# Side-chain edits in a minibinder designed against GldH

The target was the gliding motility-associated lipoprotein GldH from Lishizhenia.

Target sequence: MVNKFVMILSLGLLLASCGERPMFDNSYTFNNNAWNQNEKAVFHVEVEDTLTPYYFDVQLRTTTDYGFSNLWVMVNITAPDSTTSKQAVKVNIADDKGKWIGTKSGSLVSSAMRFSAQQFPLKGSYTFEIEQATNQEEIQEIVDVGIRIIAKEK

Starting minibinder sequence: GKVPLEPLIEFLKFVEEEMKKQKGAKAEELEKVFRKLLRIINDKDQKGESEVSKEEFEKVISFYKSKIQ

Predicted structure:
């Protein structure tokens, strides 16, 4: 049956193309869903490929009790040559009407900020450090923060 | 008066770029400006406020100038 074969082949193609395969995907989990001003999430990324552009995602998972529509974080990147770069990153969590922008699963909301794809300038070990950037000594209802690095296809 | 928050965000981005150009003590002093800016912006965003006082804006500019001397 041609229609059944096409359906099976199409399903196979969807499964084969399903899911991005990240070069790096890791998260830092906070105790008691609380992120202290002095607490840095640290990630070590080994880079061999300086030719492929990569998307860089800052990921955040909050509870549905998180009281704000966004969170600003500071991301510090240390390159293999010890140069550093600090960037302010705003992660949007809900819109101005309080509707979750990210993906809600039970009592958790997953949110992310994706940067335009870029090549890594150097091969070697990169260190990413993420700090919360609020006036609060300790932000409540933050489950984890993470980094996901995914090759841009084509 | 009041100043919109967007110029402060643009200034934050400017300070980010200046920090990349500097090393040592100068970069550390610029980071103090960067952190001060970021905390102000985040406080306003969390409160849903789109403006900052003209006085506060001018104080941040003066703070920056004192750090680049």
């Amino acid at each position: 049956m041609v229609n059944k074969f096409v359906m099976i082949l199409s399903l196979g193609l969807l499964l084969a193309s399903c899911g991005e395969r990240p070069m790096f995907d890791n998260s830092y989990t906070f105790n008691n869903n609380a992120w202290n001003q002095n607490e840095k999430a640290v990630f070590h990324v080994e880079v061999e490929d300086t030719l492929t552009p990569y998307y860089f995602d800052v990921q955040l998972r909050t509870t549905t009790d998180y009281g704000f529509s966004n969170l600003w974080v500071m991301v510090n990147i240390t390159a293999p040559d010890s140069t550093t770069s600090k960037q302010a990153v705003k992660v949007n969590i809900a819109d101005d009407k309080g509707k979750w922008i990210g993906t809600k699963s039970g009592s958790l909301v997953s949110s992310a900020m994706r940067f335009s794809a870029q090549q890594f300038p150097l091969k070697g070990s990169y260190t990413f450090e993420i700090e919360q950037a609020t006036n609060q000594e300790e932000i409540q209802e933050i489950v984890d923060v993470g980094i996901r690095i995914i090759a841009k296809e084509k | 008066g009041k100043v919109p928050l967007e110029p402060l965000i643009e200034f934050l981005k400017f300070v980010e770029e200046e920090m990349k150009k500097q090393k040592g003590a100068k970069a550390e002093e610029l980071e103090k400006v960067f952190r001060k800016l970021l905390r102000i912006i985040n406080d306003k965003d969390q409160k849903g406020e789109s403006e900052v006082s003209k006085e506060e804006f001018e104080k941040v500019i003066s703070f920056y100038k004192s750090k680049i001397q």

All structures and effects on binding were computed, and none has been tested by experiment.

1. The first candidate changed Leu12 to Trp in helix 1 of the binder, and predicted affinity decreased. Leucine had rested against target Ala88, whereas the much larger indole lay against target Trp72. Binder Asp45 gained a hydrogen bond to target Asn70, but binder Glu16 and Phe34 lost packing along target Lys86 and Gln87, suggesting that the extra bulk disturbed the neighbouring fit. The starting sequence remained the working design.

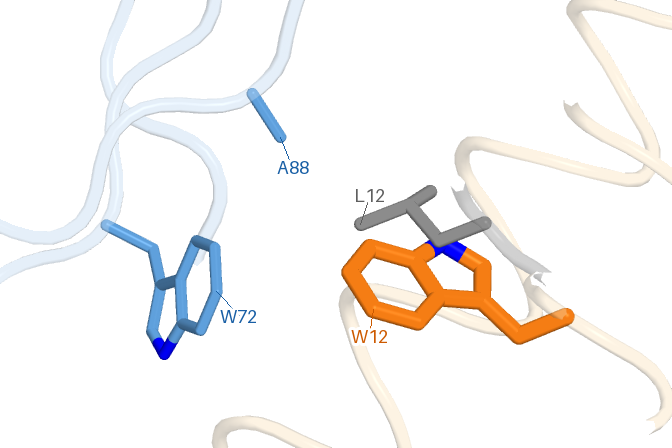
Leu12 to Trp, with the old side chain in gray, the new one in orange, and target Trp72 and Ala88 in blue. The close-ups each come from a single predicted structure, whose polar contacts are dashed; the text follows the consensus of the predictions, so the two can differ.

2. With Phe34 to Tyr and Gln46 to Tyr, both in helix 2, the modelled interface deteriorated. Tyr34 formed a hydrogen bond to the backbone of target Ala88 but gave up packing against target Lys86, and binder Leu12 lost its contact with Ala88. Tyr46 stayed on target Phe68, added target Asn70 and hydrogen-bonded to target Gln136. The new polar contacts apparently did not repay the lost packing, although neither edit was tested alone. Both were discarded.

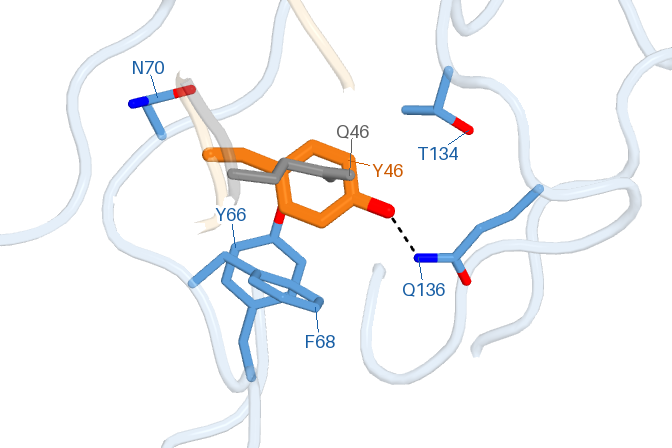
Gln46 to Tyr among target Tyr66, Phe68, Asn70, Thr134 and Gln136.

3. Changing Arg35 to Gly in helix 2 gave a candidate expected to be a weaker binder. Arginine had lain against target Met74 and formed a salt bridge with target Glu131, while glycine made no lasting contact. The loss of these interactions probably explains the result, perhaps together with the tendency of glycine to destabilize helices. Arg35 was retained.

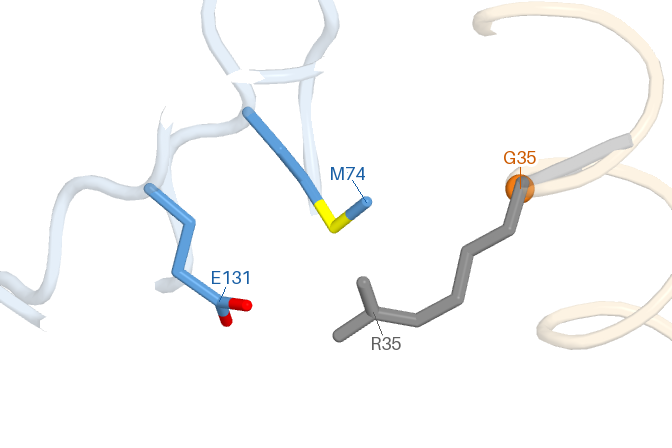
Arg35 to Gly beside target Met74 and Glu131.

4. The edit Lys13 to Arg in helix 1 increased predicted affinity. Lysine had found no consistent partner on the target, but arginine donated a hydrogen bond to the backbone of target Ala88. Its longer reach and planar guanidinium group plausibly suited a carbonyl exposed on that strand. Binder Gln46 also gained a hydrogen bond to target Gln136. Arg13 entered the working design.

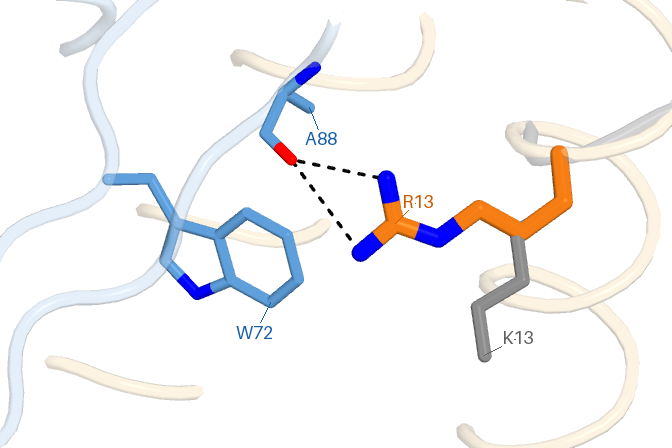
Lys13 to Arg with target Trp72 and Ala88.

5. This candidate combined Glu31 to Arg, Arg35 to Ile and Gln46 to Leu along helix 2, and the modelled interface deteriorated sharply. The salt bridges from binder Glu31 to target Lys86 and from binder Arg35 to target Glu131 disappeared. Arg31 brought a positive charge toward that lysine, and Ile35 only grazed target Met74. Leu46 kept target Phe68 and exchanged the hydrogen bond to target Gln136 for packing against target Thr134. Lost charge pairing seemed the likeliest cause, and none of the edits was kept.

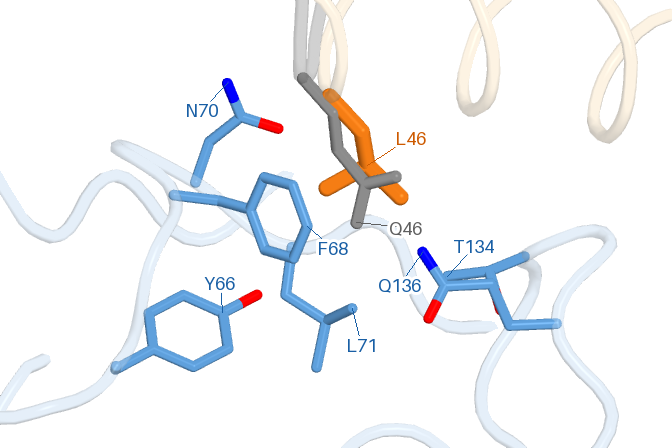
Gln46 to Leu near target Phe68, Leu71, Thr134 and Gln136.

6. After Glu16 to Arg and Met19 to Glu in helix 1, predicted affinity fell steeply. The binder could no longer be placed reliably, so only the former contacts offered clues. Glu16 had packed against target Gln87 and hydrogen-bonded to the backbone of target Ala88, while Met19 had only brushed target Lys86. An arginine side chain cannot replace a carboxylate as a hydrogen-bond acceptor, which may have mattered, but its effect was not separated from that of Glu19. The working design was unchanged.

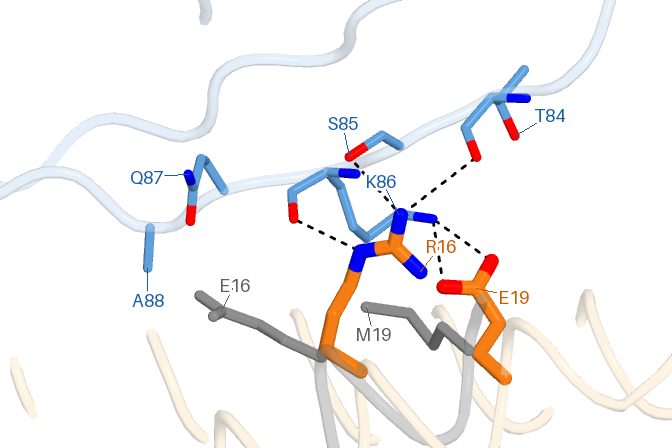
Glu16 to Arg and Met19 to Glu along target Thr84 through Ala88.

7. Arg13 to Leu and Lys20 to Glu in helix 1, together with Asn42 to Glu in helix 2, produced what was expected to be a much weaker binder. No dependable binding geometry emerged. Leucine could not reproduce the hydrogen bond from Arg13 to target Ala88. Glutamate lacked the amide donor of Asn42, which had bonded to the backbone of target Trp72 and Ala133. Lys20 had made only marginal contact with target Ser85, making the other edits the more plausible causes. All were rejected.

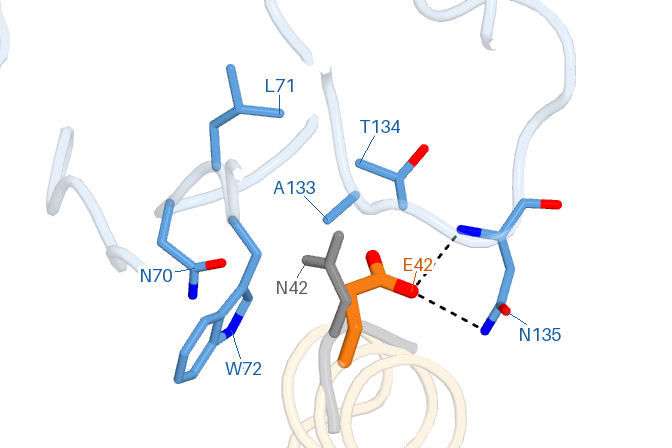
Asn42 to Glu with target Leu71, Trp72, Ala133 and Thr134.

8. When Glu31 to Asp and Asp45 to Ser in helix 2 were combined with Ile61 to Leu in helix 3, the modelled interface improved. Ser45 gave up a salt bridge with target Lys90 but kept the hydrogen bond to target Trp72, and it bonded to target Asn70 through both backbone and side chain. The shorter Asp31 preserved the salt bridge with target Lys86 without packing against it, a contact that binder Met19 now made. Position 61 had no persistent target contact before or after. All three edits were carried forward, though this comparison could not apportion the credit.

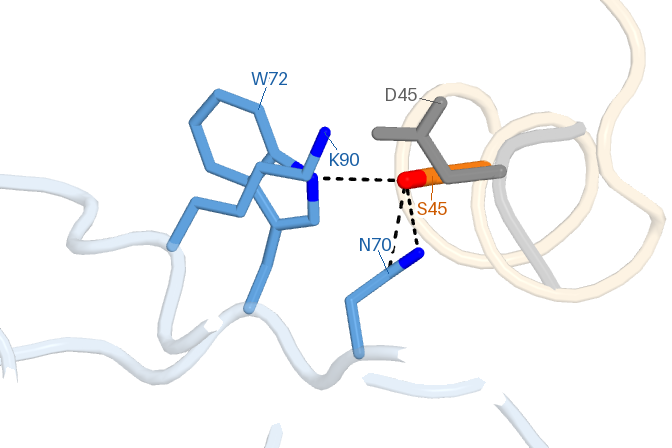
Asp45 to Ser with target Asn70, Trp72 and Lys90.

9. Ile9 to Lys and Glu16 to Ile, both in helix 1, greatly decreased predicted affinity. The position of the binder became uncertain, leaving no new contacts to interpret. Ile9 had offered a nonpolar surface to target Trp72, for which a charged lysine was probably a poor substitute. Isoleucine at position 16, like arginine before it, could not accept the hydrogen bond from the backbone of target Ala88. Either edit could have been responsible, and neither was adopted.

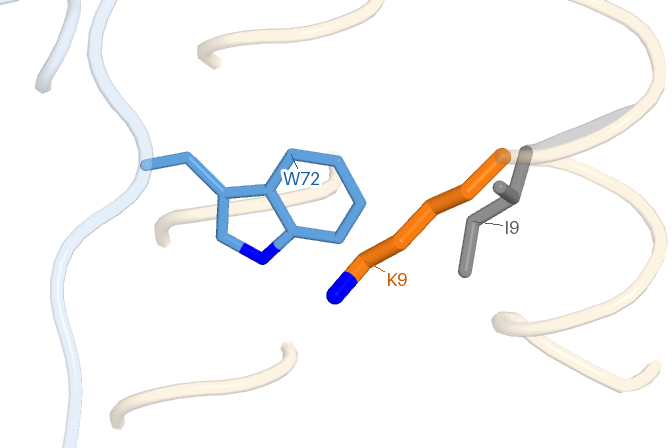
Ile9 to Lys beside target Trp72, with the candidate superimposed on the pose of the earlier design.

10. A candidate carrying only Leu12 to Asp in helix 1 was expected to be a far weaker binder. Aspartate scarcely reached target Ala88, against which leucine had packed, and binder Arg13 lost its hydrogen bond to the same residue. New packing of binder Glu16 and Asp31 against target Lys86 did not compensate. Together with the tryptophan result, this suggested that the site preferred a nonpolar side chain of moderate size. Leu12 stayed.

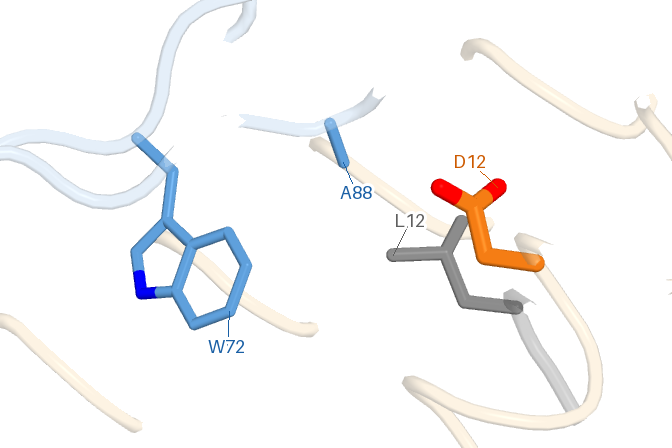
Leu12 to Asp near target Trp72 and Ala88.

11. Reverting Ser45 to Asp in helix 2 decreased predicted affinity. The salt bridge with target Lys90 returned and the hydrogen bond to target Trp72 persisted, but the bonds to target Asn70 were lost, as was the packing of binder Ile9 against Trp72. This single edit showed that serine contributed in its own right, possibly because a small hydroxyl side chain allowed a closer approach to Asn70. The working design kept Ser45.

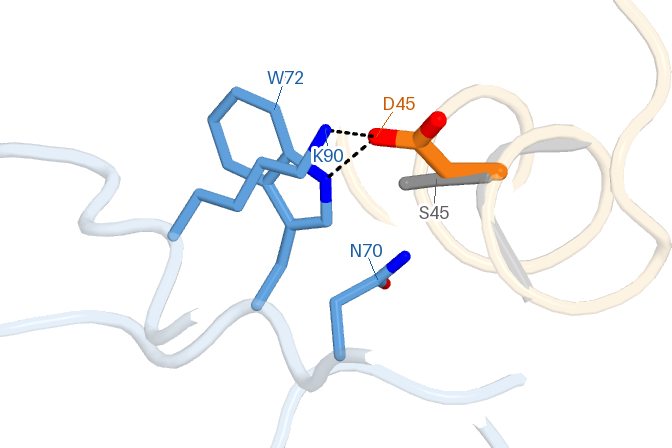
Ser45 to Asp among target Asn70, Trp72 and Lys90.

12. Helix 2 next received Asp31 to Glu, Arg35 to Trp and Asp43 to Asn, and the modelled interface deteriorated. Trp35 covered target Met74, Glu131 and Ala133 and removed a positive charge close to target Lys86, but it forfeited the salt bridge with Glu131. Binder Phe34 and Leu38 also lost some packing, although binder Gln46 gained contact with target Thr134. Glu31 still paired with Lys86, and position 43 remained peripheral. As with glycine and isoleucine at position 35, the missing salt bridge was a plausible cause. The edits were dropped.

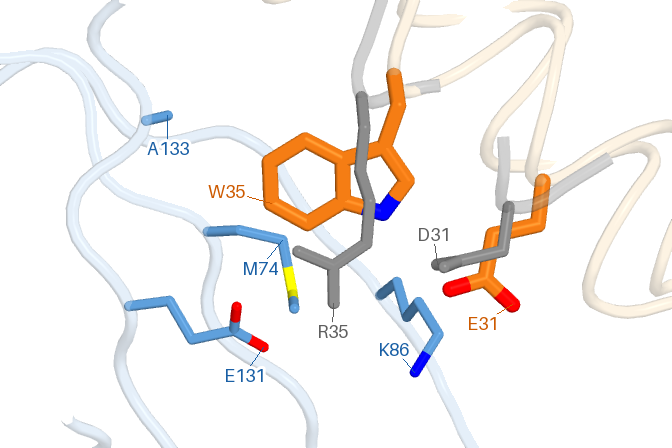
Arg35 to Trp and Asp31 to Glu with target Met74, Lys86, Glu131 and Ala133.

13. Pairing Phe34 to Ile with Asn42 to Leu in helix 2 led to a large decrease in predicted affinity. The complex could not be modelled with confidence. The ring of Phe34 had spanned target Met74, Lys86, Gln87 and Ala88, an area that isoleucine would probably cover less well. Leucine resembles asparagine in size, but its side chain could not bond to the backbone of target Trp72 and Ala133. The separate costs remained unknown, and both original residues were retained.

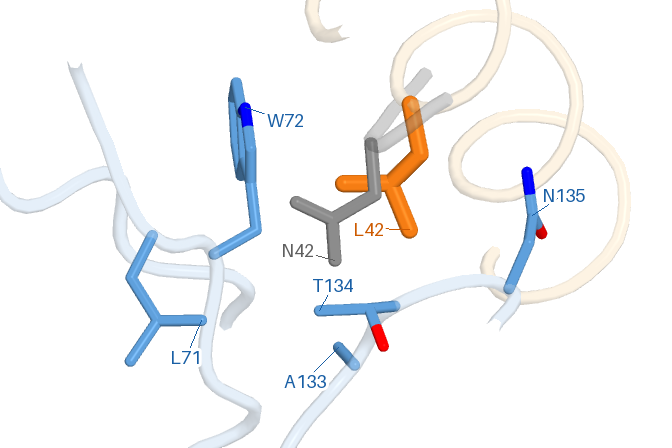
Asn42 to Leu beside target Trp72, Ala133, Thr134 and Asn135.

14. Asp31 to Glu, Arg39 to Lys and Ile41 to Val, all in helix 2, left predicted affinity essentially unchanged. Glu31 maintained the salt bridge with target Lys86 and packed against it, while binder Met19 lost that contact. Val41 still met target Trp72. Lys39 only skimmed target Thr134 and its surroundings, where arginine had rested more firmly. Each edit preserved charge or hydrophobic character, which may explain the tolerance. The candidate did not replace the working design.

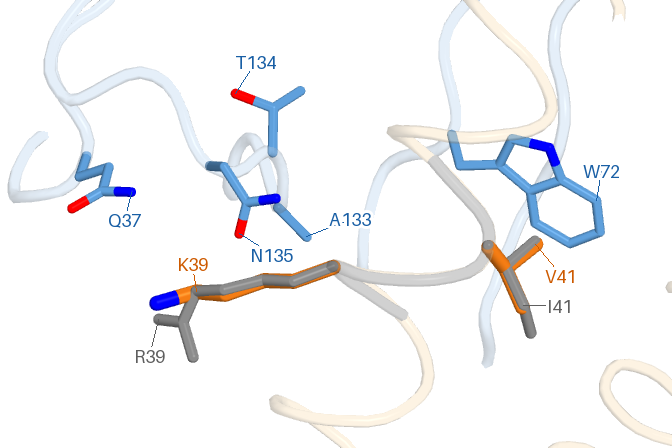
Arg39 to Lys and Ile41 to Val near target Gln37, Trp72 and Ala133 through Asn135.

15. With Met19 to Tyr in helix 1 and Gln46 to Met in helix 2, the candidate was expected to be a stronger binder. Met19 had contacted only target Lys86, whereas Tyr19 lay along target Thr84, Ser85 and Lys86 and hydrogen-bonded to Thr84. Met46 kept the contact with target Phe68 and added target Leu71 and Thr134. A hydroxyl-bearing ring appeared to suit the polar strand, and a flexible nonpolar chain the largely hydrophobic patch, though their contributions were not isolated. Both edits joined the working design.

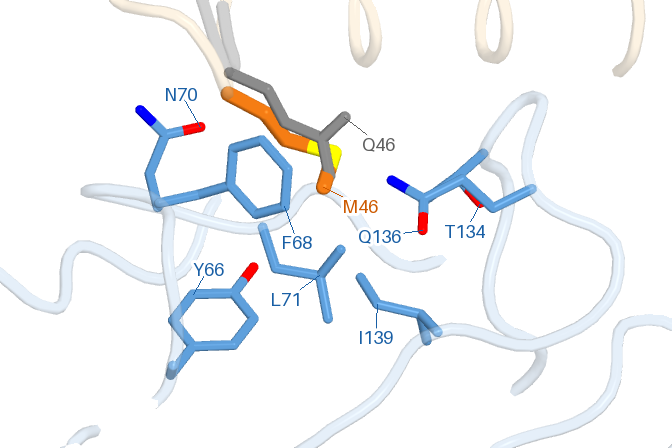
Gln46 to Met among target Tyr66, Phe68, Leu71, Thr134 and Ile139.

16. The edits Arg39 to Ala and Asp43 to Glu in helix 2 made little difference to predicted affinity. Alanine retained only glancing contact with the target loop around Thr134, against which arginine had packed, and binder Asn42 lost packing against target Ala133. Either acid at position 43 merely approached target Asn135. These edge positions therefore seemed to contribute little, and the working design was left as it stood.

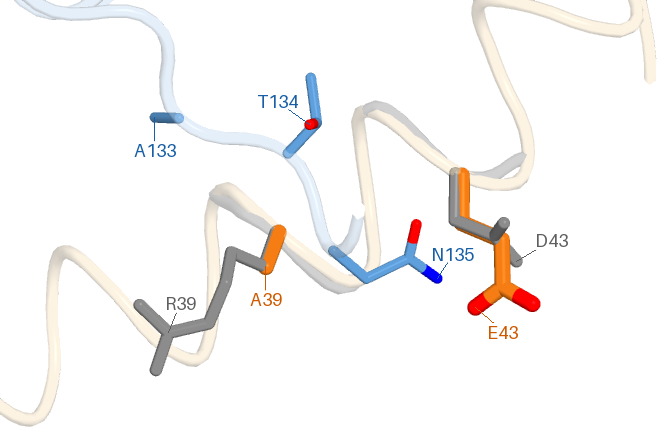
Arg39 to Ala and Asp43 to Glu beside target Ala133, Thr134 and Asn135.

17. Following Ile41 to Met, Asn42 to Thr and Met46 to Thr in helix 2, the modelled interface deteriorated markedly. Thr42 kept the hydrogen bond to the backbone of target Ala133 but lost the one to target Trp72. Met41 hardly met that tryptophan, and binder Ile9 no longer packed against it. Thr46 retained only target Phe68, and the backbone of binder Ser45 lost its bond to target Asn70. The pattern suggested a general loosening around Trp72 that could not be assigned to one edit. The candidate was set aside.

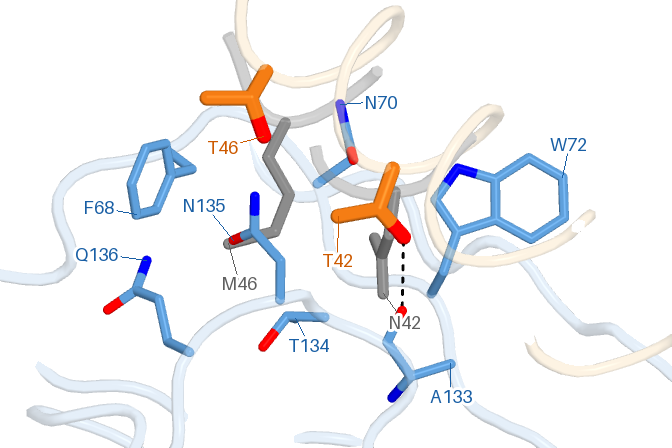
Asn42 to Thr and Met46 to Thr with target Phe68, Asn70, Trp72, Ala133 and Thr134.

The best design overall was candidate 15, which carried Lys13 to Arg, Met19 to Tyr, Glu31 to Asp, Asp45 to Ser, Gln46 to Met and Ile61 to Leu. Its interface was modelled with confidence, and it was expected to be a much stronger binder than the starting design.

Final minibinder sequence: GKVPLEPLIEFLRFVEEEYKKQKGAKAEELDKVFRKLLRIINDKSMKGESEVSKEEFEKVLSFYKSKIQ

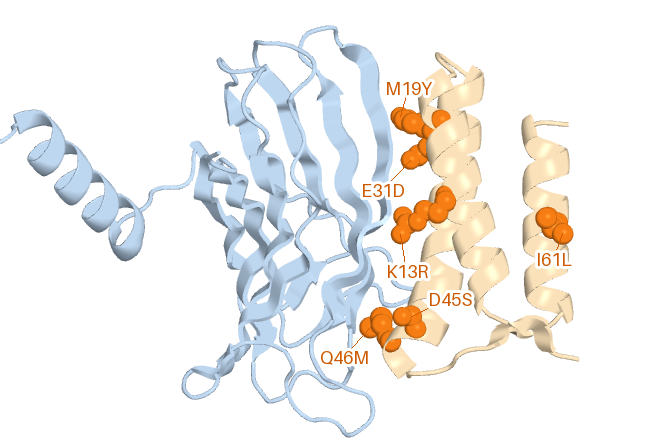
The final complex, with the target in pale blue, the binder in pale orange and the side chains that differ from the start as orange spheres.

The predictions favored a binder whose first two helices laid a nonpolar core over target Trp72, Met74 and Ala88. Binder Ile9, Leu12, Phe34, Leu38 and Ile41 supplied it, with the clearest evidence for a medium-sized aliphatic residue at position 12; Leu38 was never varied. Around this core, they favored side chains that hydrogen-bond to the target backbone: Arg13 and Glu16 to target Ala88, and Asn42 to target Trp72 and Ala133. They also favored an acid of either length at position 31 facing target Lys86, arginine at 35 facing target Glu131, and serine over aspartate at 45 beside target Asn70. Binder Tyr19 and Met46, tested as a pair, extended the interface, while positions 39 and 43 tolerated the substitutions made in candidates 14 and 16.

The predictions disfavored a bulky ring or an acid at binder position 12 and any of the tested replacements for Arg35. Every candidate that replaced Glu16 or Asn42 had much lower predicted affinity, although each also carried other edits. Finally, a new hydrogen bond or salt bridge did not ensure a better modelled interface when it came at the expense of existing packing or backbone contacts.